Sequence edits in a minibinder against a Mycenaceae alcohol dehydrogenase GroES domain protein

The target is an alcohol dehydrogenase GroES domain protein from the fungal family Mycenaceae; the sequence used may cover just one domain. Its site combines exposed strands with neighbouring helices and loops, and presents hydrophobic side chains alongside charged ones.

Target sequence: MSIPTTAREYAYTEIGSFNNLIVREVPVPTPKANEVLVKTRAVSLQFRDLMVSNGTYPAQFPAHLVPCSDMAGEIVAVGPDVKGWKAGDRICANFMVDKIHNEFMSNEIANSALGGGIHGVLTEYRCFPAHCLVAIPSHLTYEEASTLPCAALTAYNALVPRFVHVWKLN

Starting 76-residue minibinder: GEPRYRLQNVLVIVFDDDDRKPRARTLTVLLPEEDEDPAFRNMVLVIRLEDDRYAVLRANRPLVATASEARALASQ

Co-folded model of the target and the binder:
Amino acid sequence: MSIPTTAREYAYTEIGSFNNLIVREVPVPTPKANEVLVKTRAVSLQFRDLMVSNGTYPAQFPAHLVPCSDMAGEIVAVGPDVKGWKAGDRICANFMVDKIHNEFMSNEIANSALGGGIHGVLTEYRCFPAHCLVAIPSHLTYEEASTLPCAALTAYNALVPRFVHVWKLN
Amino acid sequence: GEPRYRLQNVLVIVFDDDDRKPRARTLTVLLPEEDEDPAFRNMVLVIRLEDDRYAVLRANRPLVATASEARALASQ
Repeated sequence: MSIPTTAREYAYTEIGSFNNLIVREVPVPTPKANEVLVKTRAVSLQFRDLMVSNGTYPAQFPAHLVPCSDMAGEIVAVGPDVKGWKAGDRICANFMVDKIHNEFMSNEIANSALGGGIHGVLTEYRCFPAHCLVAIPSHLTYEEASTLPCAALTAYNALVPRFVHVWKLN
Repeated sequence: GEPRYRLQNVLVIVFDDDDRKPRARTLTVLLPEEDEDPAFRNMVLVIRLEDDRYAVLRANRPLVATASEARALASQ
């Protein structure tokens, strides 16, 4: 599979209005030694994304913020120090904010969150540290996997299968 | 306590290899129920998809819409 040199991504020119969310072309990133390069297949939208859009999320945002935190994708390249992952693997990236309290002293936590103080996942290609990845169970689509909390997949995937049961009622 | 679960409509942006244009899907998913502040119910996120199509998210009411429909929803 050839990896393109550029990728399309969503970015806010200024936080506070969805009117400032644009699509732009950026270089495809190169994974560091401990990172993987992931081709994004699905991104689910969450309440935090509404807070960012409306300027009420308590983070100091980087310029041209890429929003969203919940994704599923395919590994397309691995850095030289990566163990246990390979191109073709289906993964979700772990959203670390769920492991840190969201209290009023949480500005530092919000500043470390994907799609908050750190560029998020609404982009065609993104690098992630290998330790942040969780394998997608084979019976789930990328779309279904993007809707699940990654912490549940990590801690209880084999022990709490109802977290990975996704229903389509339509 | 025991976690509560409910069916929720989740808006998902899908990236397709073939045309490099994002699309939107709504999935009904059984997820843990979370408390939310009623003050956030007026928040809106609009994401441009392909050709005159937009994904619009308002608190638990996702949909795909045309530009004019998305503008109307965002103005509420």

All structures and effects on binding are computed, and none has been measured. At the start, binder Leu11, Ile13 and Phe15 in the first strand form backbone hydrogen bonds with target Leu45, Val43 and Arg41, respectively. The binder's third strand lies against target Tyr10, Phe18 and Ser53. Each variant edits the working design, the best-scoring binder up to that point, and is compared with it.

1. With P22I and L27V, predicted affinity increases, and both edits enter the working design. In the binder's second strand, Pro22 only grazes target Tyr10, whereas Ile22 rests against Arg8 and Tyr10. Val27 keeps the leucine's contacts with target Glu143 and Glu144. Elsewhere, binder Asp17 gains packing against target Arg41, and binder Glu50 a salt bridge to target Arg8. Isoleucine suits a strand better than proline and offers more nonpolar surface, a plausible benefit, although neither edit is tested alone.

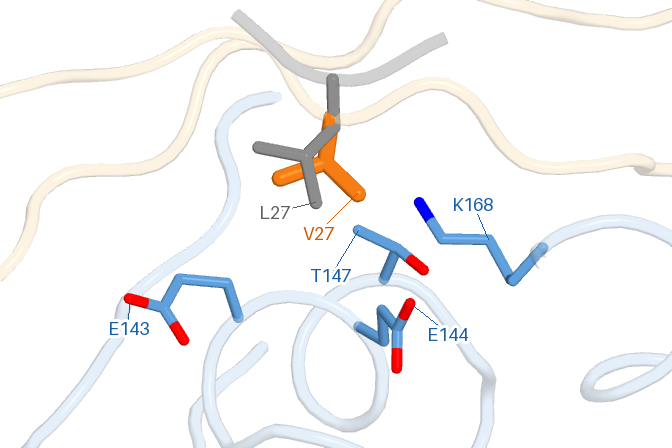
L27V near target Glu143, Glu144 and Thr147, with the old side chain gray, the new one orange and target residues blue. Dashes in these pictures mark polar contacts in a single prediction; the discussion ignores those that don't recur across predictions.

2. R20G, V29A and V44L leave predicted binding essentially unchanged and are not kept. Gly20 retains the hydrogen bond to target Arg8, which uses the binder's backbone, and position 29 remains marginal to target Thr147. In the third strand, Leu44 covers target Phe18 and bonds through its backbone to Ser53, as valine does. These preserved contacts may explain the tolerance.

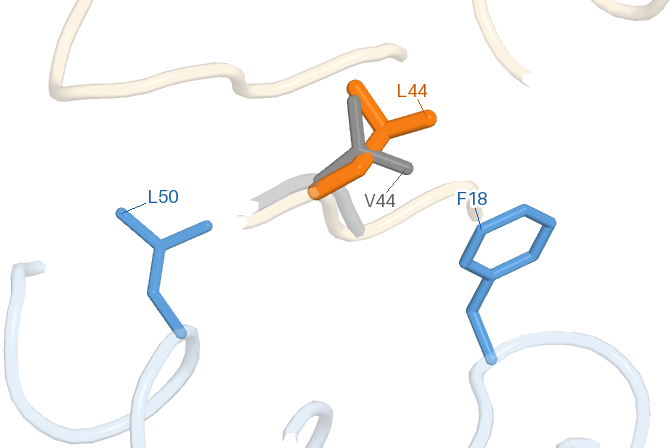
V44L with target Phe18 and Leu50.

3. The variant carrying R20K and D35A scores about level with the working design, which stands. Lys20 keeps the backbone bond to target Arg8 but brings its positive charge near target Lys39, and binder Phe15 loses its packing against target Arg41. Neither change carries an evident net cost. Binder loop position 35 has no lasting target contact in either form.

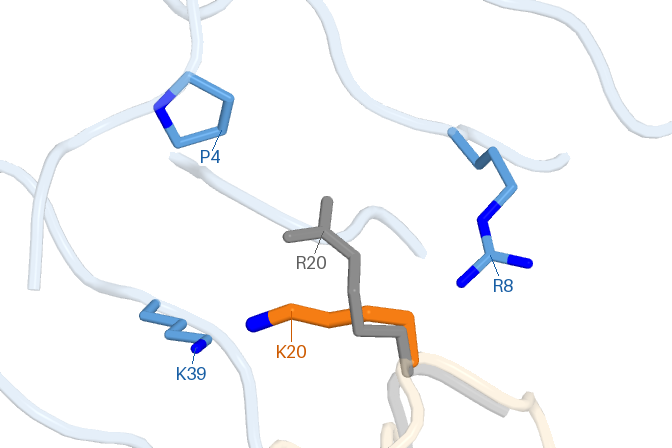
R20K with target Pro4, Arg8 and Lys39.

4. I13M, I22L and I47K reduce predicted binding and are discarded. The binder docks differently: Met13 keeps its strand pairing but loses target Leu122, and Leu22 trades target Arg8 for Leu122. Third-strand position 47 leaves target Tyr10 and Leu45 to form a salt bridge with Glu144. A charge is probably ill suited to the nonpolar patch that isoleucine covers, though the other edits may contribute.

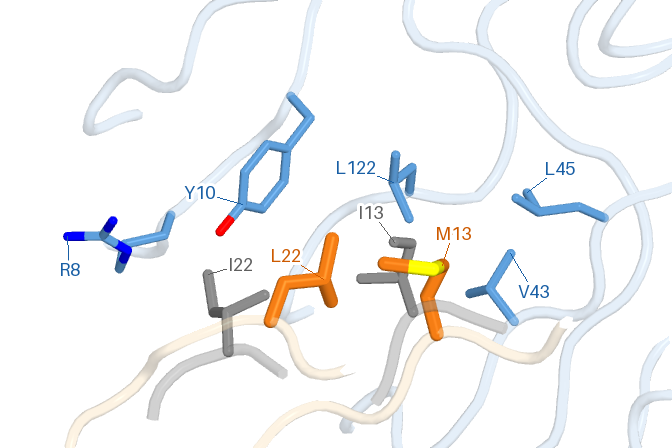
I13M and I22L with target Arg8, Tyr10, Val43, Leu45 and Leu122.

5. After L30K, L31F and E50D, predicted affinity is about the same, and the edits are not retained. Lys30 gives up a faint contact with target Trp167, while Phe31 only skims target Thr147, suggesting that this end of the second strand is peripheral. The shorter Asp50 still reaches target Arg8. Salt bridges from binder Asp17 and Arg25 to target Arg41 and Glu143, respectively, disappear.

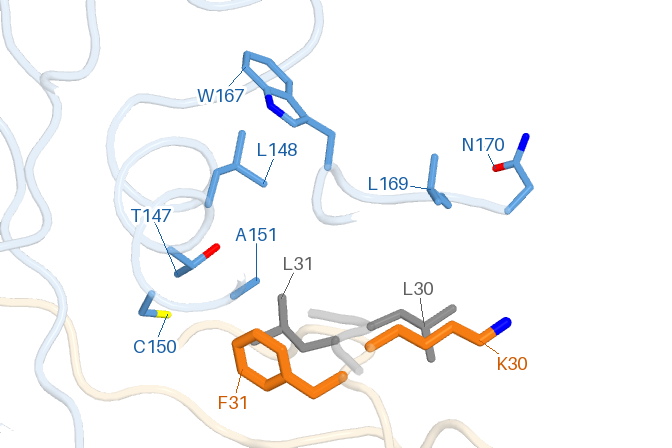
L31F and L30K with target Thr147, Leu148 and Trp167.

6. The I47R and L57Y variant scores far below the working design and is dropped. Binder Ile47 and Leu57 originally cover target Tyr10, Leu45 and Leu50 between them. In the altered binding arrangement, Arg47 pairs with target Glu144 and Tyr57, in the fourth strand, lies against target His139. The resemblance to variant 4 suggests that a positive charge at position 47 displaces the binder, but neither variant isolates it.

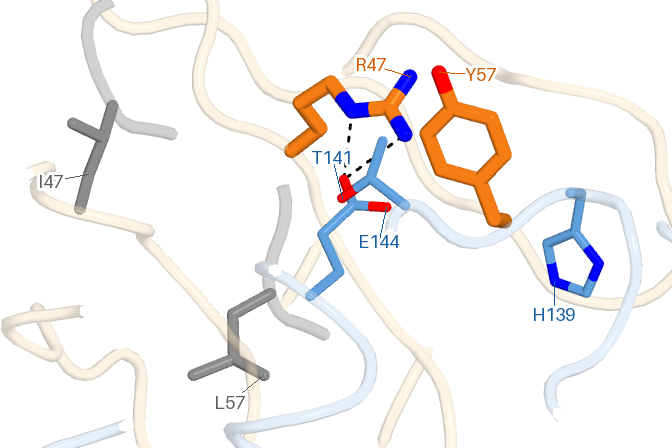
I47R and L57Y with target His139, Thr141 and Glu144, the old binder superimposed on the new pose.

7. With R25E, M43E and I47V, predicted affinity decreases, so the working design stays. Second-strand Arg25 forms a salt bridge with target Glu143, whereas Glu25 puts a like charge beside it. In a binder loop, Glu43 hydrogen-bonds to target Asn54 but loses methionine's contact with Leu50. Val47 keeps target Tyr10 and exchanges Leu45 for Leu122. Repulsion and lost nonpolar contact are both plausible causes.

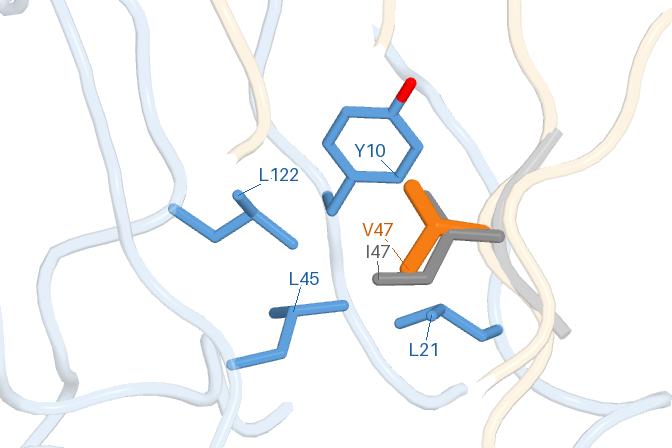
I47V with target Tyr10, Leu21, Leu45 and Leu122.

8. L11Y with L30M is inferior by the score and is set aside. Tyr11 preserves leucine's backbone bond and packing with target Leu45, and Met30 remains at the fringe of target Trp167. Binder Phe15 even gains contact with target Tyr10. The contacts do not explain the decline.

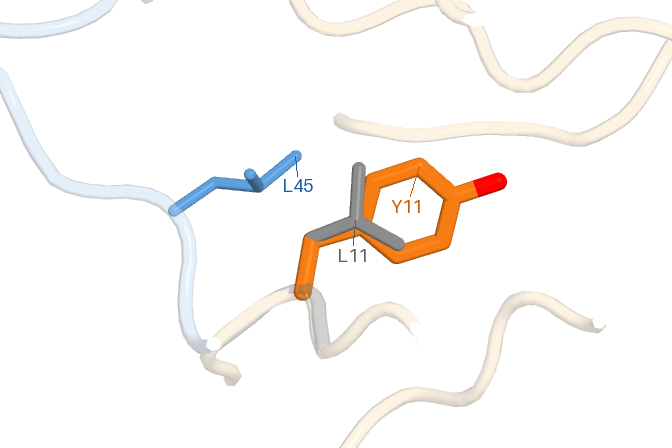
L11Y beside target Leu45.

9. Combining L11Y and L30M with M43A also reduces predicted binding, and none is kept. Tyr11 behaves as before, and Met30 has no stable contact. Ala43 still meets target Leu50 and Asn54 despite its small size, but binder Val44 loses target Phe18. Because the first two edits are unfavourable without M43A, the decline cannot be assigned to the alanine.

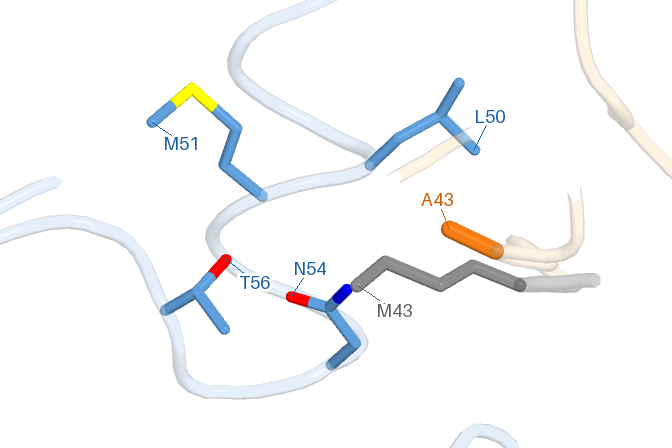
M43A with target Leu50, Met51, Asn54 and Thr56.

10. With F15S and R48I, predicted affinity decreases sharply, and the variant is rejected. The binder can no longer be placed reliably, so its new contacts are unknown. In the working design, Phe15 nestles among target Thr40, Arg41, Leu122, Thr123 and Glu124, while binder Arg48 bonds to target Tyr10 through its backbone. Small, polar serine is unlikely to replace the ring's packing, although R48I may share responsibility.

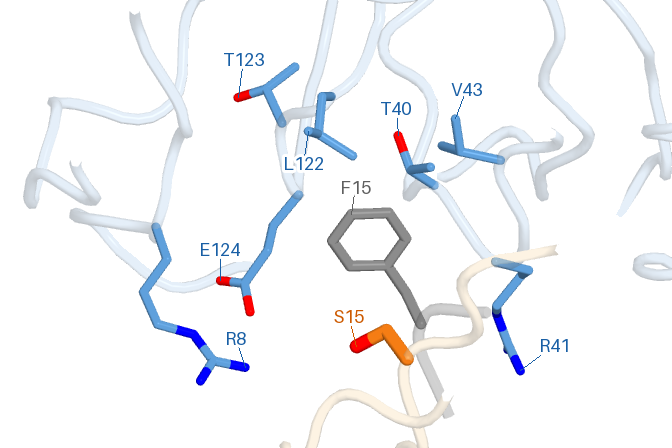
F15S with target Thr40, Arg41, Leu122, Thr123 and Glu124.

11. The V10N, V12F and L49W variant is far inferior by the score and is discarded. Its position on the target is likewise uncertain. Before the edits, first-strand Val10 rests on target Thr147 and Val12 fits against target Ala42, Ser44 and Glu143, while binder Leu49 only brushes target Tyr10. Phenylalanine may be too bulky at position 12, and asparagine is more polar and less strand-favouring than valine, but the effects cannot be separated.

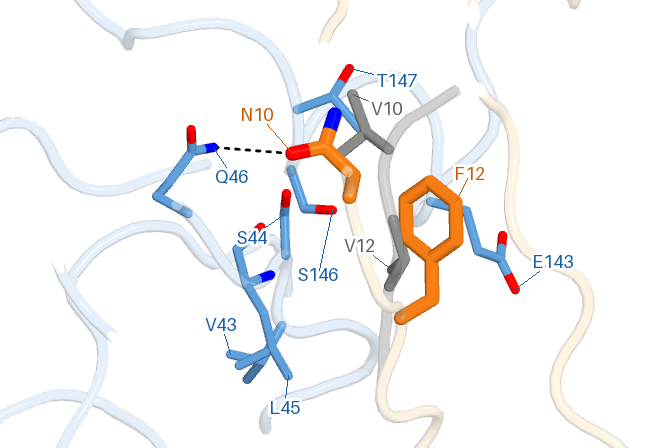
V12F and V10N with target Ser44, Glu143 and Thr147.

12. L31Q, R48P and E50D improve predicted binding, and all join the working design. Third-strand Pro48 keeps the backbone hydrogen bond to target Tyr10, which proline can accept through its carbonyl, and adds packing against that residue. Neighbouring Ile47 gains target Leu21. Asp50 maintains the salt bridge to target Arg8, and Gln31 loses leucine's slight contacts. Since E50D also appears in neutral variant 5, closer packing around Pro48 is a reasonable, unproven explanation.

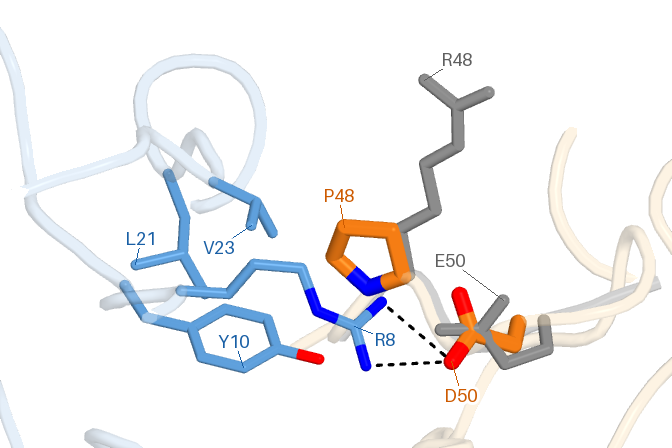
R48P and E50D with target Arg8, Tyr10, Leu21 and Val23.

13. F40Q, V44L and I47V produce no clear change in predicted affinity and are not adopted. Binder loop residue Gln40 still lies against target Phe47, and Leu44 against target Phe18. Val47 holds target Tyr10 and Leu21 but loses Leu45 and Leu122. A smaller nonpolar residue thus seems tolerable here, which points toward the glutamates in variant 7, although the backgrounds differ.

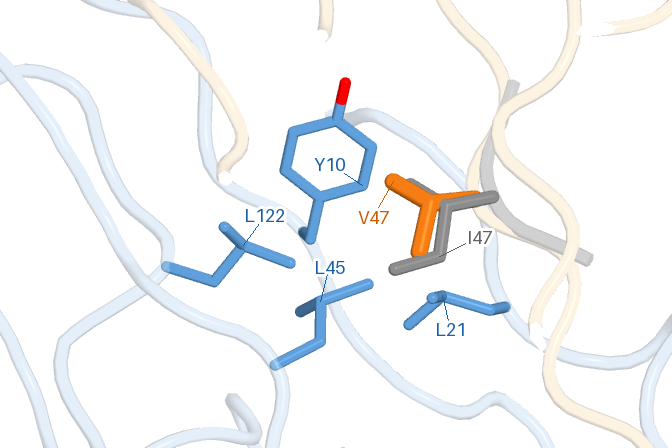
I47V among target Tyr10, Leu21, Leu45 and Leu122.

14. The variant with V10R, F15Y and R20M scores below the working design and is dropped. Arg10 adds hydrogen bonds to target Ser44 and Leu45 and a salt bridge to Asp70. Tyr15 bonds to the backbone of target Thr123 but loses Leu122. Met20 keeps only the backbone bond to target Arg8, giving up Pro4, Thr6 and the salt bridge to Glu124. The new polar contacts may not repay the cost of shedding water. Arg20's loss is a doubtful explanation alone, as variants 2 and 3 tolerate its replacement, albeit when it contacts less of the target.

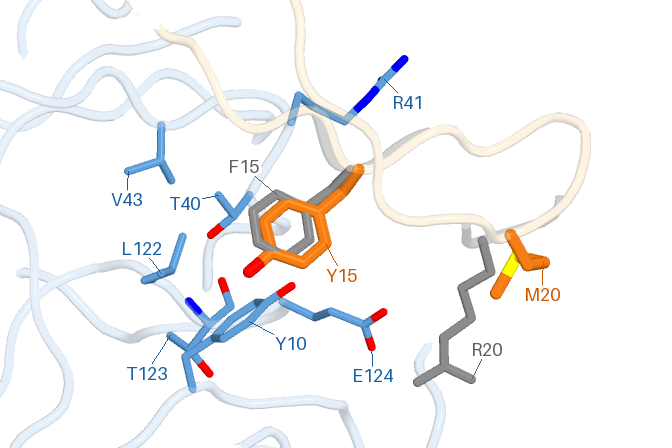
F15Y and R20M with target Arg41, Leu122, Thr123 and Glu124.

15. With F15Y, I22N and F40M, predicted binding is reduced, and the working design is retained. Tyr15 again exchanges packing against target Leu122 for a bond to Thr123. Asn22 hydrogen-bonds to target Tyr10 in place of isoleucine's packing against Arg8 and Tyr10, while Met40 keeps target Phe47 and adds Leu50. Together with variant 14, this suggests that hydrogen bonds substitute poorly for nonpolar contact here, though F15Y is never tested alone.

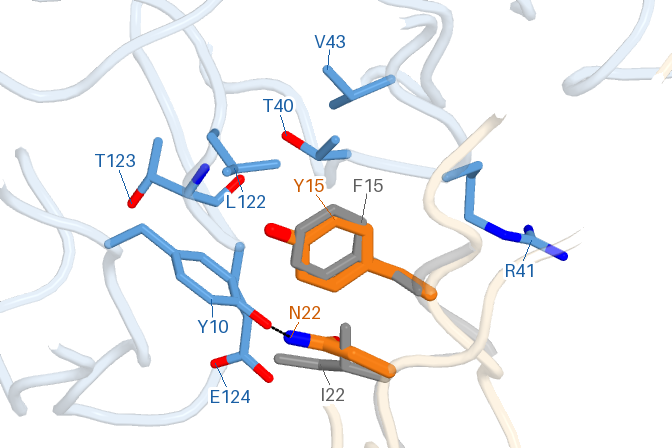
F15Y and I22N with target Tyr10, Leu122 and Thr123.

16. E34Y, A59G and L63M give a variant that is superior by the score and becomes the working design. Binder positions 34, in a loop, and 63, in the fifth strand, have no persistent target contact before or after. Loop residue Gly59 comes just within reach of target Leu50. These contacts do not account for the gain; an effect on the binder's own fold is possible.

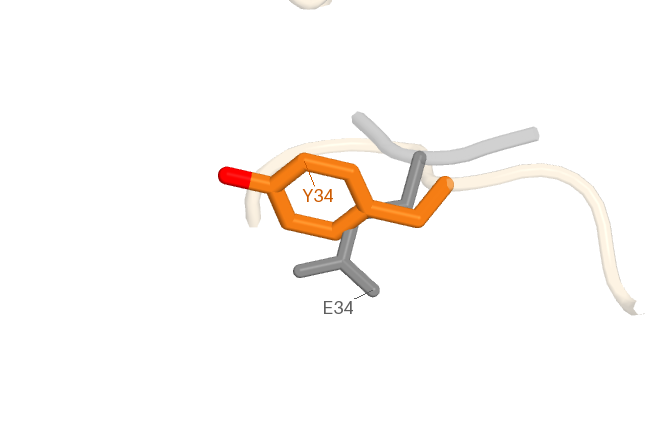
E34Y, with no target residue near enough to be drawn.

Variant 16 is the best design overall. It carries P22I, L27V, L31Q, E34Y, R48P, E50D, A59G and L63M, scores far above the starting design, and has a confidently predicted interface.

Final sequence: GEPRYRLQNVLVIVFDDDDRKIRARTVTVLQPEYDEDPAFRNMVLVIPLDDDRYAVLRGNRPMVATASEARALASQ

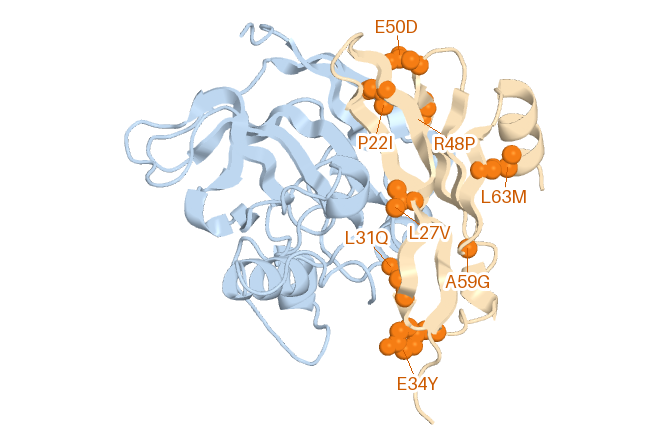
The whole final complex, with the target pale blue, the binder pale orange and side chains that differ from the start as orange spheres.

Against this target, the predictions favour a binder strand that pairs with target Arg41, Val43 and Leu45 and carries nonpolar side chains: compact valines at binder positions 10 and 12, leucine at 11, isoleucine at 13 and phenylalanine at 15. Around target Tyr10, they favour packing by binder Ile22, Pro48 and a branched aliphatic residue at 47. Binder Met43, Val44, Leu45, Val46 and Leu57 extend the nonpolar cover over the target's helices. Complementary charges suit the edges, with acids at binder positions 17 and 50 facing target Lys39 and Arg8. Binder positions 20, 40 and 44 accept some substitution.

The predictions disfavour a positive charge at binder position 47, an acid facing target Glu143, aromatic bulk at binder positions 11, 12 or 57, and polar replacements at 10, 15 or 22, even those that add hydrogen bonds. Each of these preferences is inferred from edits made in combination.